Designing a minibinder for a TLDc domain

The surface this binder covers on its target, a TLDc domain-containing protein, combines strands and loops. The strands present aromatic and aliphatic side chains among charged ones, and one loop is rich in glycine. The binder has 70 residues and meets this surface with its first two helices. All structures and changes in binding described here are computed, and none comes from a laboratory measurement.

Target sequence: MLRSSLPAPAQPTLPQLGPHLPPRLTQQPWHLLYCTARDGFSLRSLYRRGGQPGSPTLLLIRDTEAQAFGAFSASAIHRSNGFYGTGETFLFSFSPELKVFRWTGRNNFFLKGDVDLLMIGGGSGRFGLWLDGDLNHGGSHPCETFDNETLSSREEFCVQDLEMWGLA

Starting binder: DARLERQLREARDGIRLLEEANARYRRDPTRRNLKKVKLHQAWLIYHAMPEPPPRIRRLIEEAFERVARN

The predicted pose of the binder on its target:
């Protein structure tokens, strides 16, 4: 492995998430696949840097109000024709303590990738987490998939930094 | 049919939110308000549209037509 990580605002959060990952993943090195500081702000670029199909992915976000949150997916984040993913998907936030919002079993709306919109978790017209195509804005609302709280301090947020981590 | 009833509730909730976002956009046509209309359209497409029952498909299509007229 040529490098393990870059200096990034989400780096302290990665170790805290370890206990919440599926047990099969806890001993594997995570690699930074995409970050806005290095790669710019583009959802299309994020999709291009995605890991191999089936590779677990962590999405880490810090907004302009210094709130940190994100999602874990057991598979790569990619464009899709419908919702995909598994019940191992979860949302998380730091306020300042880590909260993990796991699958409720009420629906299967885990991930959906569109050209200009990434969506994670859903129900009743709301998304647990969404990001626009230029990765400048997003939002979070409680949703049936995860019974999550709003992940940021506000339902709509401006992205300061975003990182996507995967397993090699 | 519990599955159909749930699908109908999801569609109606999504349509209500879409129409509210559209009304805000008509009153104040900012880029932010347009993104909210698009967000709620995307929800309906991805949660309800892949194989919606004909009645639900018709409700969603009618809502999209009302938004497009604006």
């Amino acid at each position: 492995m040529l490098r393990s990580s870059l200096p990034a605002p989400a780096q302290p959060t990665l170790p805290q998430l370890g206990p919440h990952l599926p047990p099969r993943l806890t001993q594997q090195p995570w690699h930074l696949l995409y970050c806005t500081a290095r790669d710019g702000f583009s959802l299309r670029s994020l999709y291009r840097r995605g890991g191999q199909p089936g590779s677990p992915t962590l999405l880490l976000i810090r907004d302009t109000e210094a709130q940190a949150f994100g999602a874990f997916s057991a598979s790569a984040i990619h464009r899709s024709n419908g919702f995909y993913g598994t019940g191992e998907t979860f949302l998380f936030s730091f306020s300042p303590e880590l909260k993990v919002f796991r699958w409720t079993g009420r629906n299967n709306f885990f991930l959906k990738g569109d050209v200009d919109l990434l969506m994670i978790g859903g129900g009743s017209g709301r998304f647990g987490l969404w990001l626009d195509g230029d990765l400048n804005h997003g939002g979070s609302h409680p949703c049936e998939t995860f019974d999550n709280e709003t992940l940021s301090s506000r339902e709509e947020f401006c992205v300061q930094d975003l990182e996507m981590w995967g397993l090699a | 049919d519990a599955r159909l009833e749930r699908q109908l509730r999801e569609a109606r909730d999504g349509i209500r939110l879409l129409e509210e976002a559209n009304a805000r956009y008509r009153r104040d046509p900012t880029r932010r308000n347009l993104k909210k209309v698009k967000l709620h359209q995307a929800w309906l497409i991805y949660h309800a549209m892949p194989e919606p029952p004909p009645r639900i498909r018709r409700l969603i299509e009618e809502a999209f037509e009302r938004v497009a007229r604006n």

Each variant is built on, and compared with, the best design so far, called the reference. Mutations are always in the binder.

1. Is Glu10Gln likely to strengthen binding? Yes, likely. Glu10, on helix 1, sits close to the target's Glu144, a like charge. Glutamine keeps the packing on target Gly123 and the hydrogen bond to the Ser124 backbone, and adds a hydrogen bond to Glu144, plausibly turning repulsion into attraction. Binder Met49 also gains contact with target Asn81. This becomes the reference.

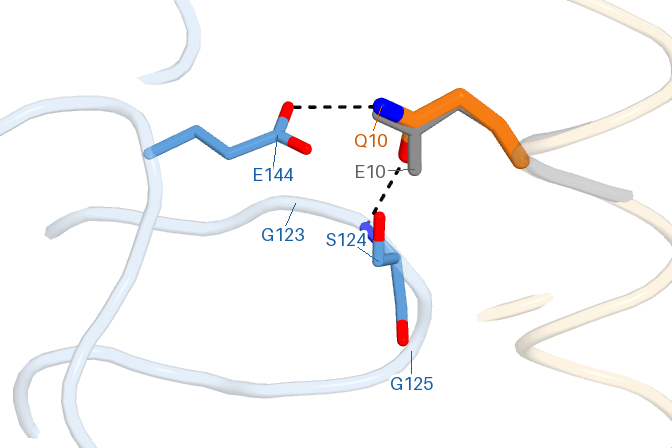
Glu10Gln beside target Gly123, Ser124 and Glu144, with the old side chain gray, the new one orange and target residues blue. In every panel, a dashed line is a polar contact in that particular model; the text goes by what most predictions agree on, which may be fewer bonds.

2. Do Leu17Asn, Arg32Asn and Ala42Phe push affinity up or down? Down, by prediction, and the binder has no reliable placement. Leu17 rests on target Gly125 and Arg126, while Arg32 only grazes His137 and Glu156, and Ala42 grazes Leu117. Lost nonpolar packing or crowding by phenylalanine could be responsible. The reference stays.

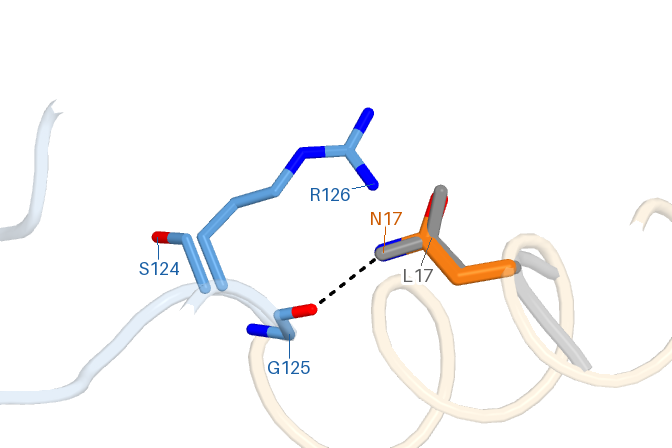
Leu17Asn near target Ser124, Gly125 and Arg126.

3. Does Lys36Asn make the binder bind better? No, predicted binding is far worse. Lys36, on helix 2, lies against the target's Glu156 and forms a salt bridge with it. The variant finds no convincing pose, perhaps because asparagine is too short to reach across and is poorly suited to a helix. We keep lysine.

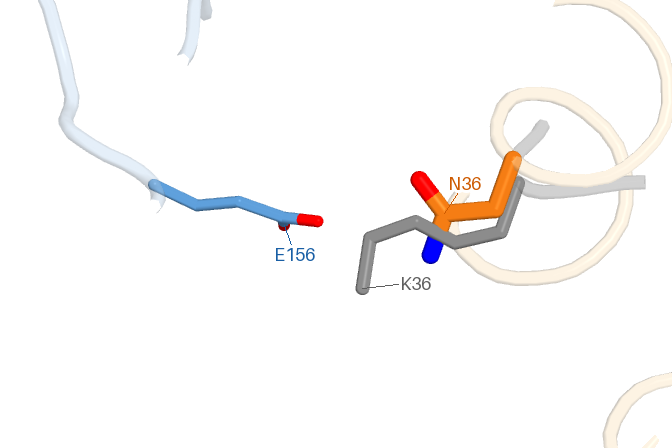
Lys36Asn near target Glu156.

4. Is binding better after Leu39Val, Trp43Phe and His47Thr, or not? Far better, the prediction says. Valine keeps leucine's partners on the target: Leu117, Phe127 and Trp130. Phe43 still covers Gly123, Gly125 and Phe127, trading Ser124 for Arg126. Thr47 settles on Phe83 and Phe109, where histidine has no steady hold in the reference. Binder Lys35 gains packing on Trp130 and Asp132, while Met49 leaves Asn81. Smaller side chains may let helix 2 seat better, though the credit cannot be divided. All three carry forward.

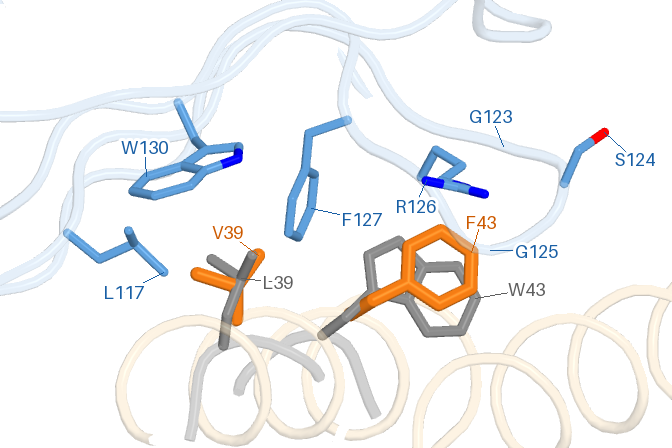
Trp43Phe and Leu39Val against target Leu117, Gly123 to Phe127, and Trp130.

5. Are Arg32Lys, Lys35Gln and Thr47Ile likely to strengthen binding? No, they probably weaken it greatly, and no dependable pose emerges. In the reference, Arg32 and Lys35 form salt bridges with target Glu156 and Asp132. Glutamine gives up one charge, and isoleucine adds bulk beside target Phe83 and Phe109, but any of the three might be at fault. None is kept.

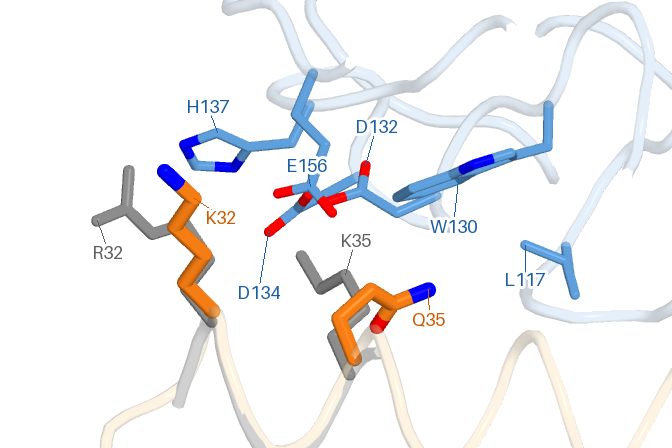
Lys35Gln and Arg32Lys near target Trp130, Asp132, His137 and Glu156.

6. Which way do Leu17Arg, Arg31Glu and Tyr46Pro move affinity? Sharply down, as modelled, with the pose left uncertain. Tyr46 packs on target Phe83, Lys112 and Met119 and hydrogen-bonds to Asp114. Proline removes that ring and tends to break helices, while Arg17 would bring a positive charge toward target Arg126. Either could hurt; Arg31 has no regular partner to lose. The reference stands.

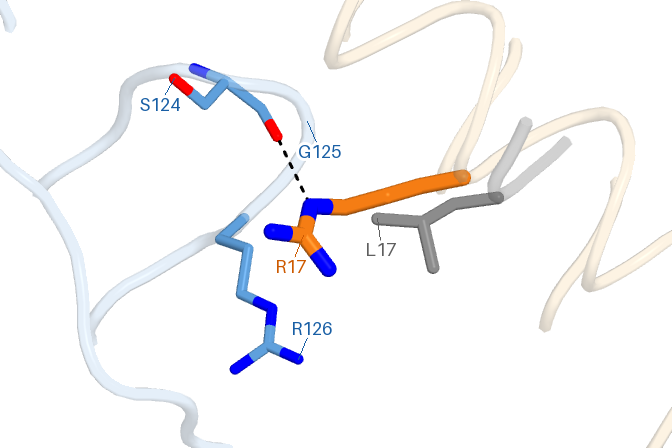
Leu17Arg near target Ser124, Gly125 and Arg126.

7. Do Lys35Arg and Lys36Met make the binder bind better? Yes, predicted binding goes up. Arg35 keeps its packing on target Trp130 and Asp132 and reaches His137, while Met36 stays on Glu156 and adds Trp130. Both lysine salt bridges go, suggesting that reach and packing can make up for charge pairing here. Binder Gln10 regains its hydrogen bond to the Ser124 backbone, and Val39 loses Leu117. The pair enters the reference.

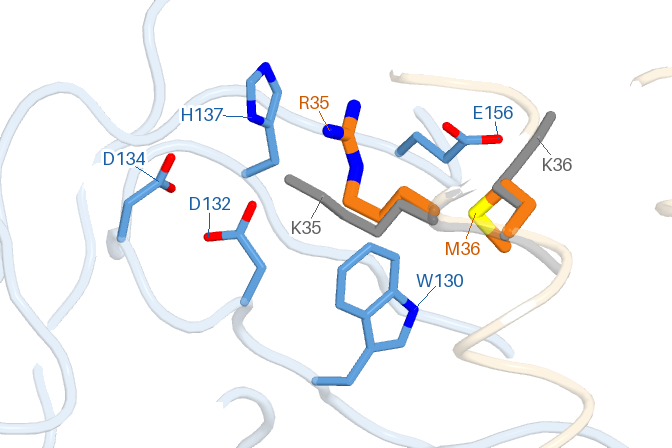
Lys35Arg and Lys36Met beside target Trp130, Asp132, His137 and Glu156.

8. Is binding better after Arg9Glu, Asp13Ser and Phe43Arg? It is predicted to be much worse, with no trustworthy pose. Arg9 brushes target Glu144, Asp13 rests on Ser124, and Phe43 covers the glycine-rich loop. Glu9 near Glu144 and Arg43 near Arg126 would each bring like charges together, a possible cause. We discard all three.

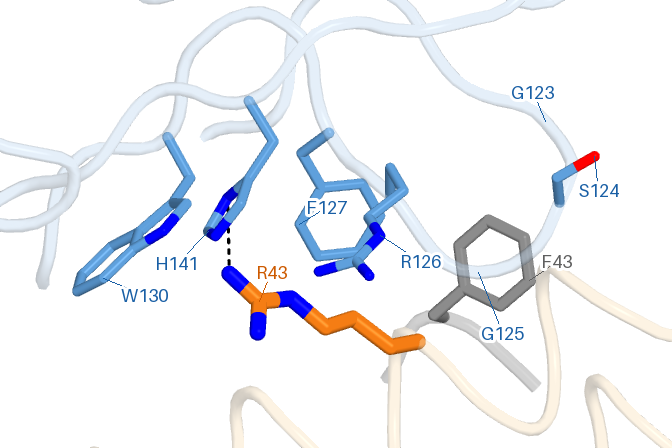
Phe43Arg near target Gly123 to Phe127, Trp130 and His141.

9. Is Gly14Gln likely to strengthen binding? No, it probably weakens it a great deal. Glycine only skims the target's Gly125, whereas glutamine packs on it. But binder Gln10 loses its hydrogen bonds to Ser124 and Glu144, and Asp13 leaves Ser124. The added side chain seems to prop helix 1 away from the loop. Glycine stays.

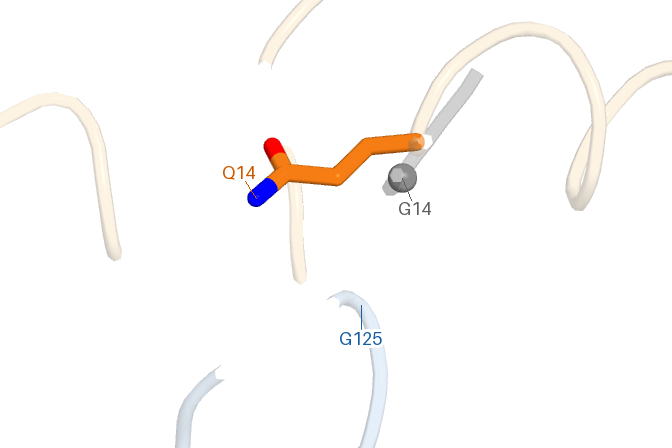
Gly14Gln beside target Gly125.

10. Do Leu34Arg and Val37Ile push affinity up or down? Neither direction, the prediction suggests. Both lie on helix 2, but neither holds a contact with the target before or after, which may explain the indifference. They are not retained.

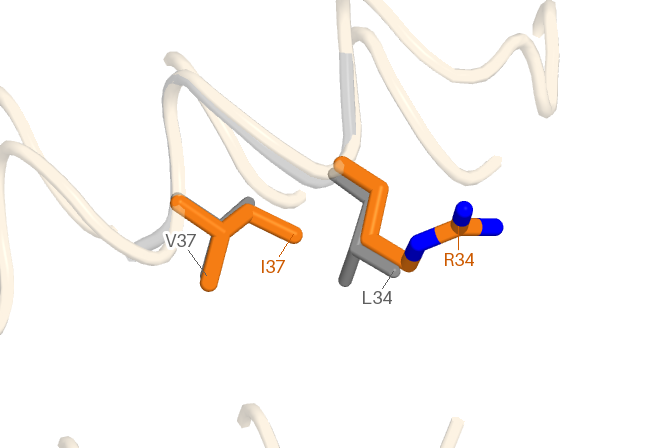
Leu34Arg and Val37Ile, with no target residue close enough to draw.

11. Do Glu19Asp, Arg35Lys and Phe43Trp improve binding? No, computed binding falls steeply and the placement becomes unreliable. Glu19 has no steady partner, but the other mutations undo adopted changes: Arg35 on target Trp130, Asp132 and His137, and Phe43 on the glycine-rich loop. Lysine and tryptophan both dock in the starting design, so context or Asp19 may matter. The reference holds.

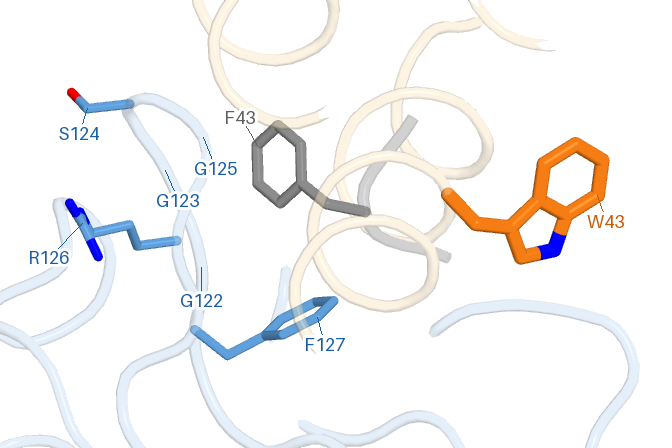
Phe43Trp, overlaid on the reference pose, near target Gly122 to Phe127.

12. Is binding better after Arg6Phe and Gln41Met, or not? Not better; it is predicted to be about unchanged. Unlike arginine, Phe6 packs on target Asn107 and Phe109, but binder Gln10 loses its hydrogen bond to Glu144, and the two effects may cancel. Position 41 stays out of contact. Neither mutation is kept.

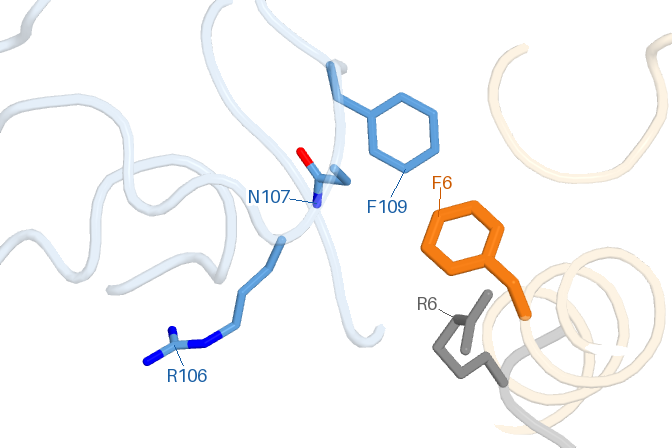
Arg6Phe beside target Arg106, Asn107 and Phe109.

13. Are Asp1Ser and Pro52Ala likely to strengthen binding? Yes, likely. Both positions lie in binder loops and make no lasting contact with the target, before or after, so the contacts do not explain the gain. This variant becomes the reference.

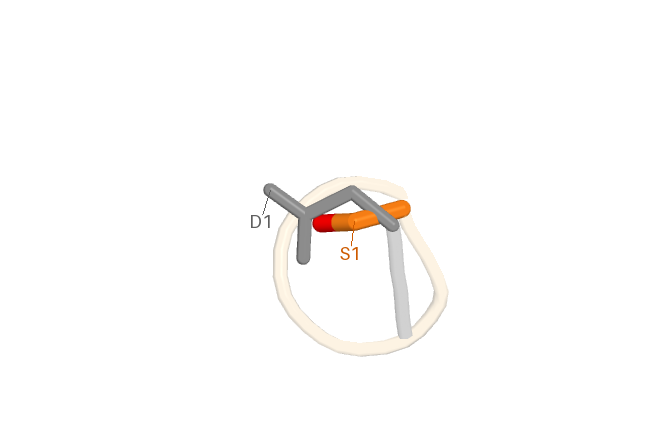
Asp1Ser, with no target residue close enough to draw.

14. Do Arg6Phe and Arg24Ala move affinity up or down? Far down, by prediction, and no clear pose remains. Neither helix 1 arginine steadily touches the target, so contacts offer no explanation. Since Phe6 is tolerated in variant 12, suspicion falls on Ala24 or the combination. Both arginines stay.

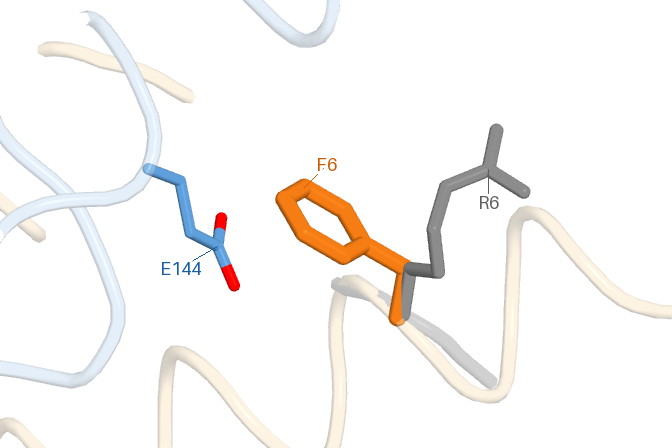
Arg6Phe, overlaid on the reference pose, with target Glu144.

15. Do Arg3Leu and Arg6Phe make the binder bind better? No, predicted binding stays about the same. Position 3 remains off the target, Phe6 again finds Asn107 and Phe109, and binder Arg9 gains a salt bridge with Glu144. Extra contacts evidently need not bring a gain. The reference is unchanged.

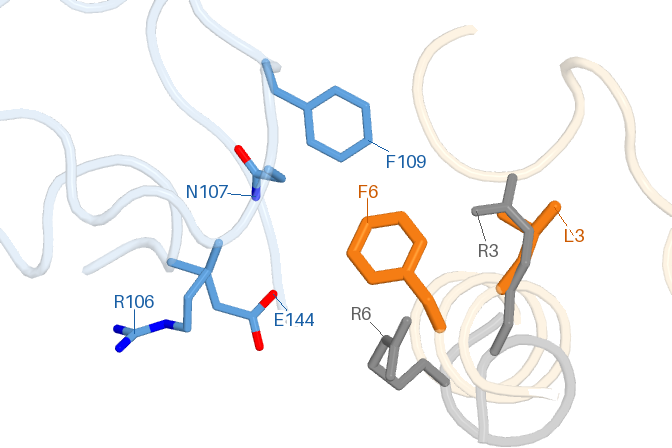
Arg6Phe and Arg3Leu with target Arg106, Asn107, Phe109 and Glu144.

16. Is binding better after Phe43Leu? No, it is expected to be worse. Leucine keeps target Gly125, Arg126 and Phe127 but loses Gly123, and binder Asp13 slips off Ser124. A branched nonpolar side chain may sit less well on this loop than a flat ring. Phenylalanine stays.

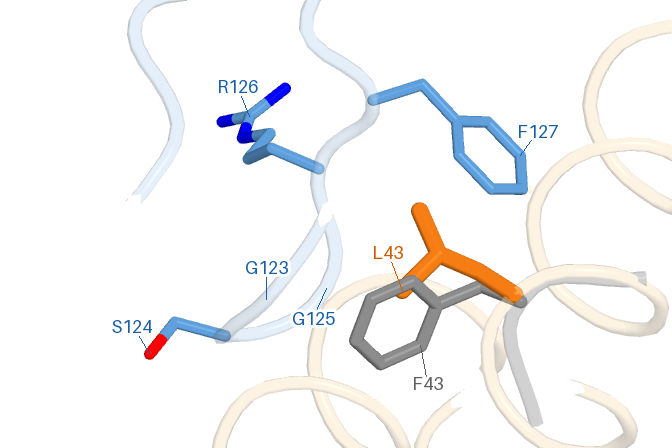
Phe43Leu against target Gly123 to Phe127.

17. Are Glu51Thr and Arg55Glu likely to strengthen binding? No, they are probably neutral. These positions, in a loop and on helix 3, have no steady target partners either way. Binder Asp13 loses target Ser124 without apparent cost. We leave both mutations behind.

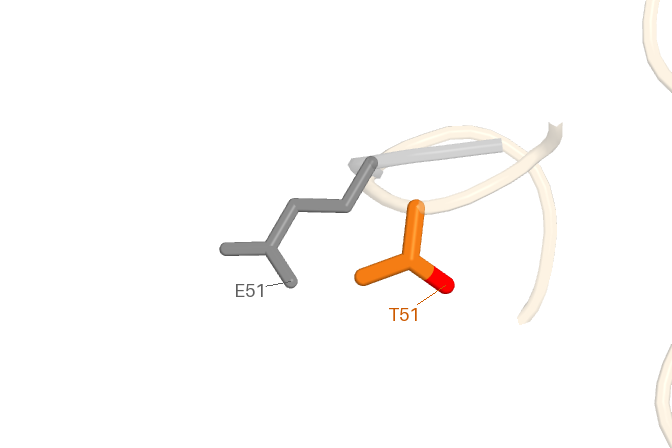
Glu51Thr, with no target residue close enough to draw.

18. Do Phe43Asn and Tyr46Phe push affinity up or down? Neither, as modelled. Asn43 retains only target Gly125 and Phe127. Phe46 keeps tyrosine's packing on Phe83, Lys112, Asp114 and Met119 but loses the hydrogen bond to Asp114. The contacts do not explain why these losses are tolerated when leucine's are not, so coverage alone cannot account for position 43. The reference remains.

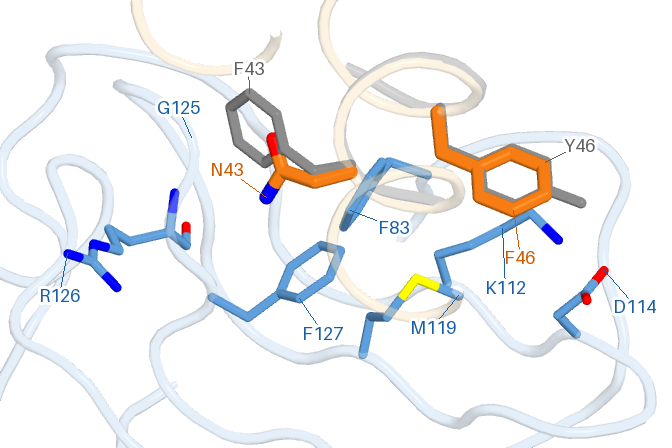
Tyr46Phe and Phe43Asn with target Phe83, Lys112, Asp114, Met119 and Gly125 to Phe127.

The best design overall is variant 13, carrying Asp1Ser, Glu10Gln, Lys35Arg, Lys36Met, Leu39Val, Trp43Phe, His47Thr and Pro52Ala. Its interface is modelled with confidence, and it is predicted to bind far better than the start.

Final binder: SARLERQLRQARDGIRLLEEANARYRRDPTRRNLRMVKVHQAFLIYTAMPEAPPRIRRLIEEAFERVARN

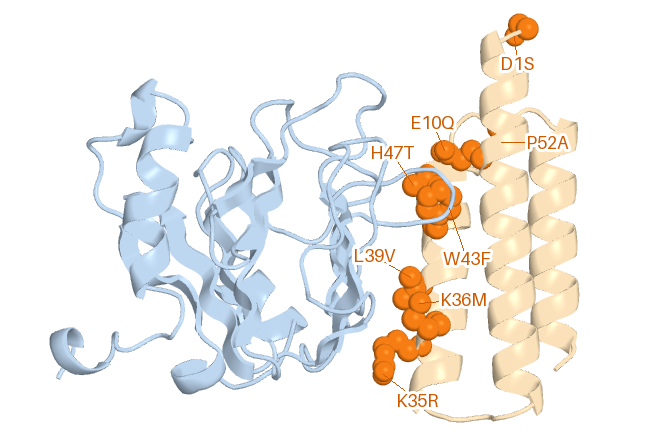
The final complex, with the target pale blue, the binder pale orange and side chains that differ from the start as orange spheres.

What does this target want? The predictions favor an interface carried mainly by helix 2. Binder Arg32 pairs with target Glu156, the long side chains of Arg35 and Met36 pack on Trp130, and compact Val39 meets Phe127 and Trp130. Phenylalanine is preferred to leucine at 43, over the glycine-rich loop, though asparagine is tolerated alongside Phe46. An aromatic ring at 46 covers Phe83, Lys112 and Met119, its hydroxyl perhaps optional, and small Thr47 sits on Phe83 and Phe109. Several of these choices are tested only in groups.

On helix 1, the predictions favor Asp13 and Leu17 resting on target Ser124 to Arg126, with glycine leaving room at 14. Glutamine is preferred to glutamate at 10, although its contacts are not steady in the final model. The clearest things to avoid are a large side chain at 14, a short polar one at 36 and an acid facing target Glu144. Proline in helix 2 and positive charges aimed at target Arg126 also look risky, on evidence from combined mutations only.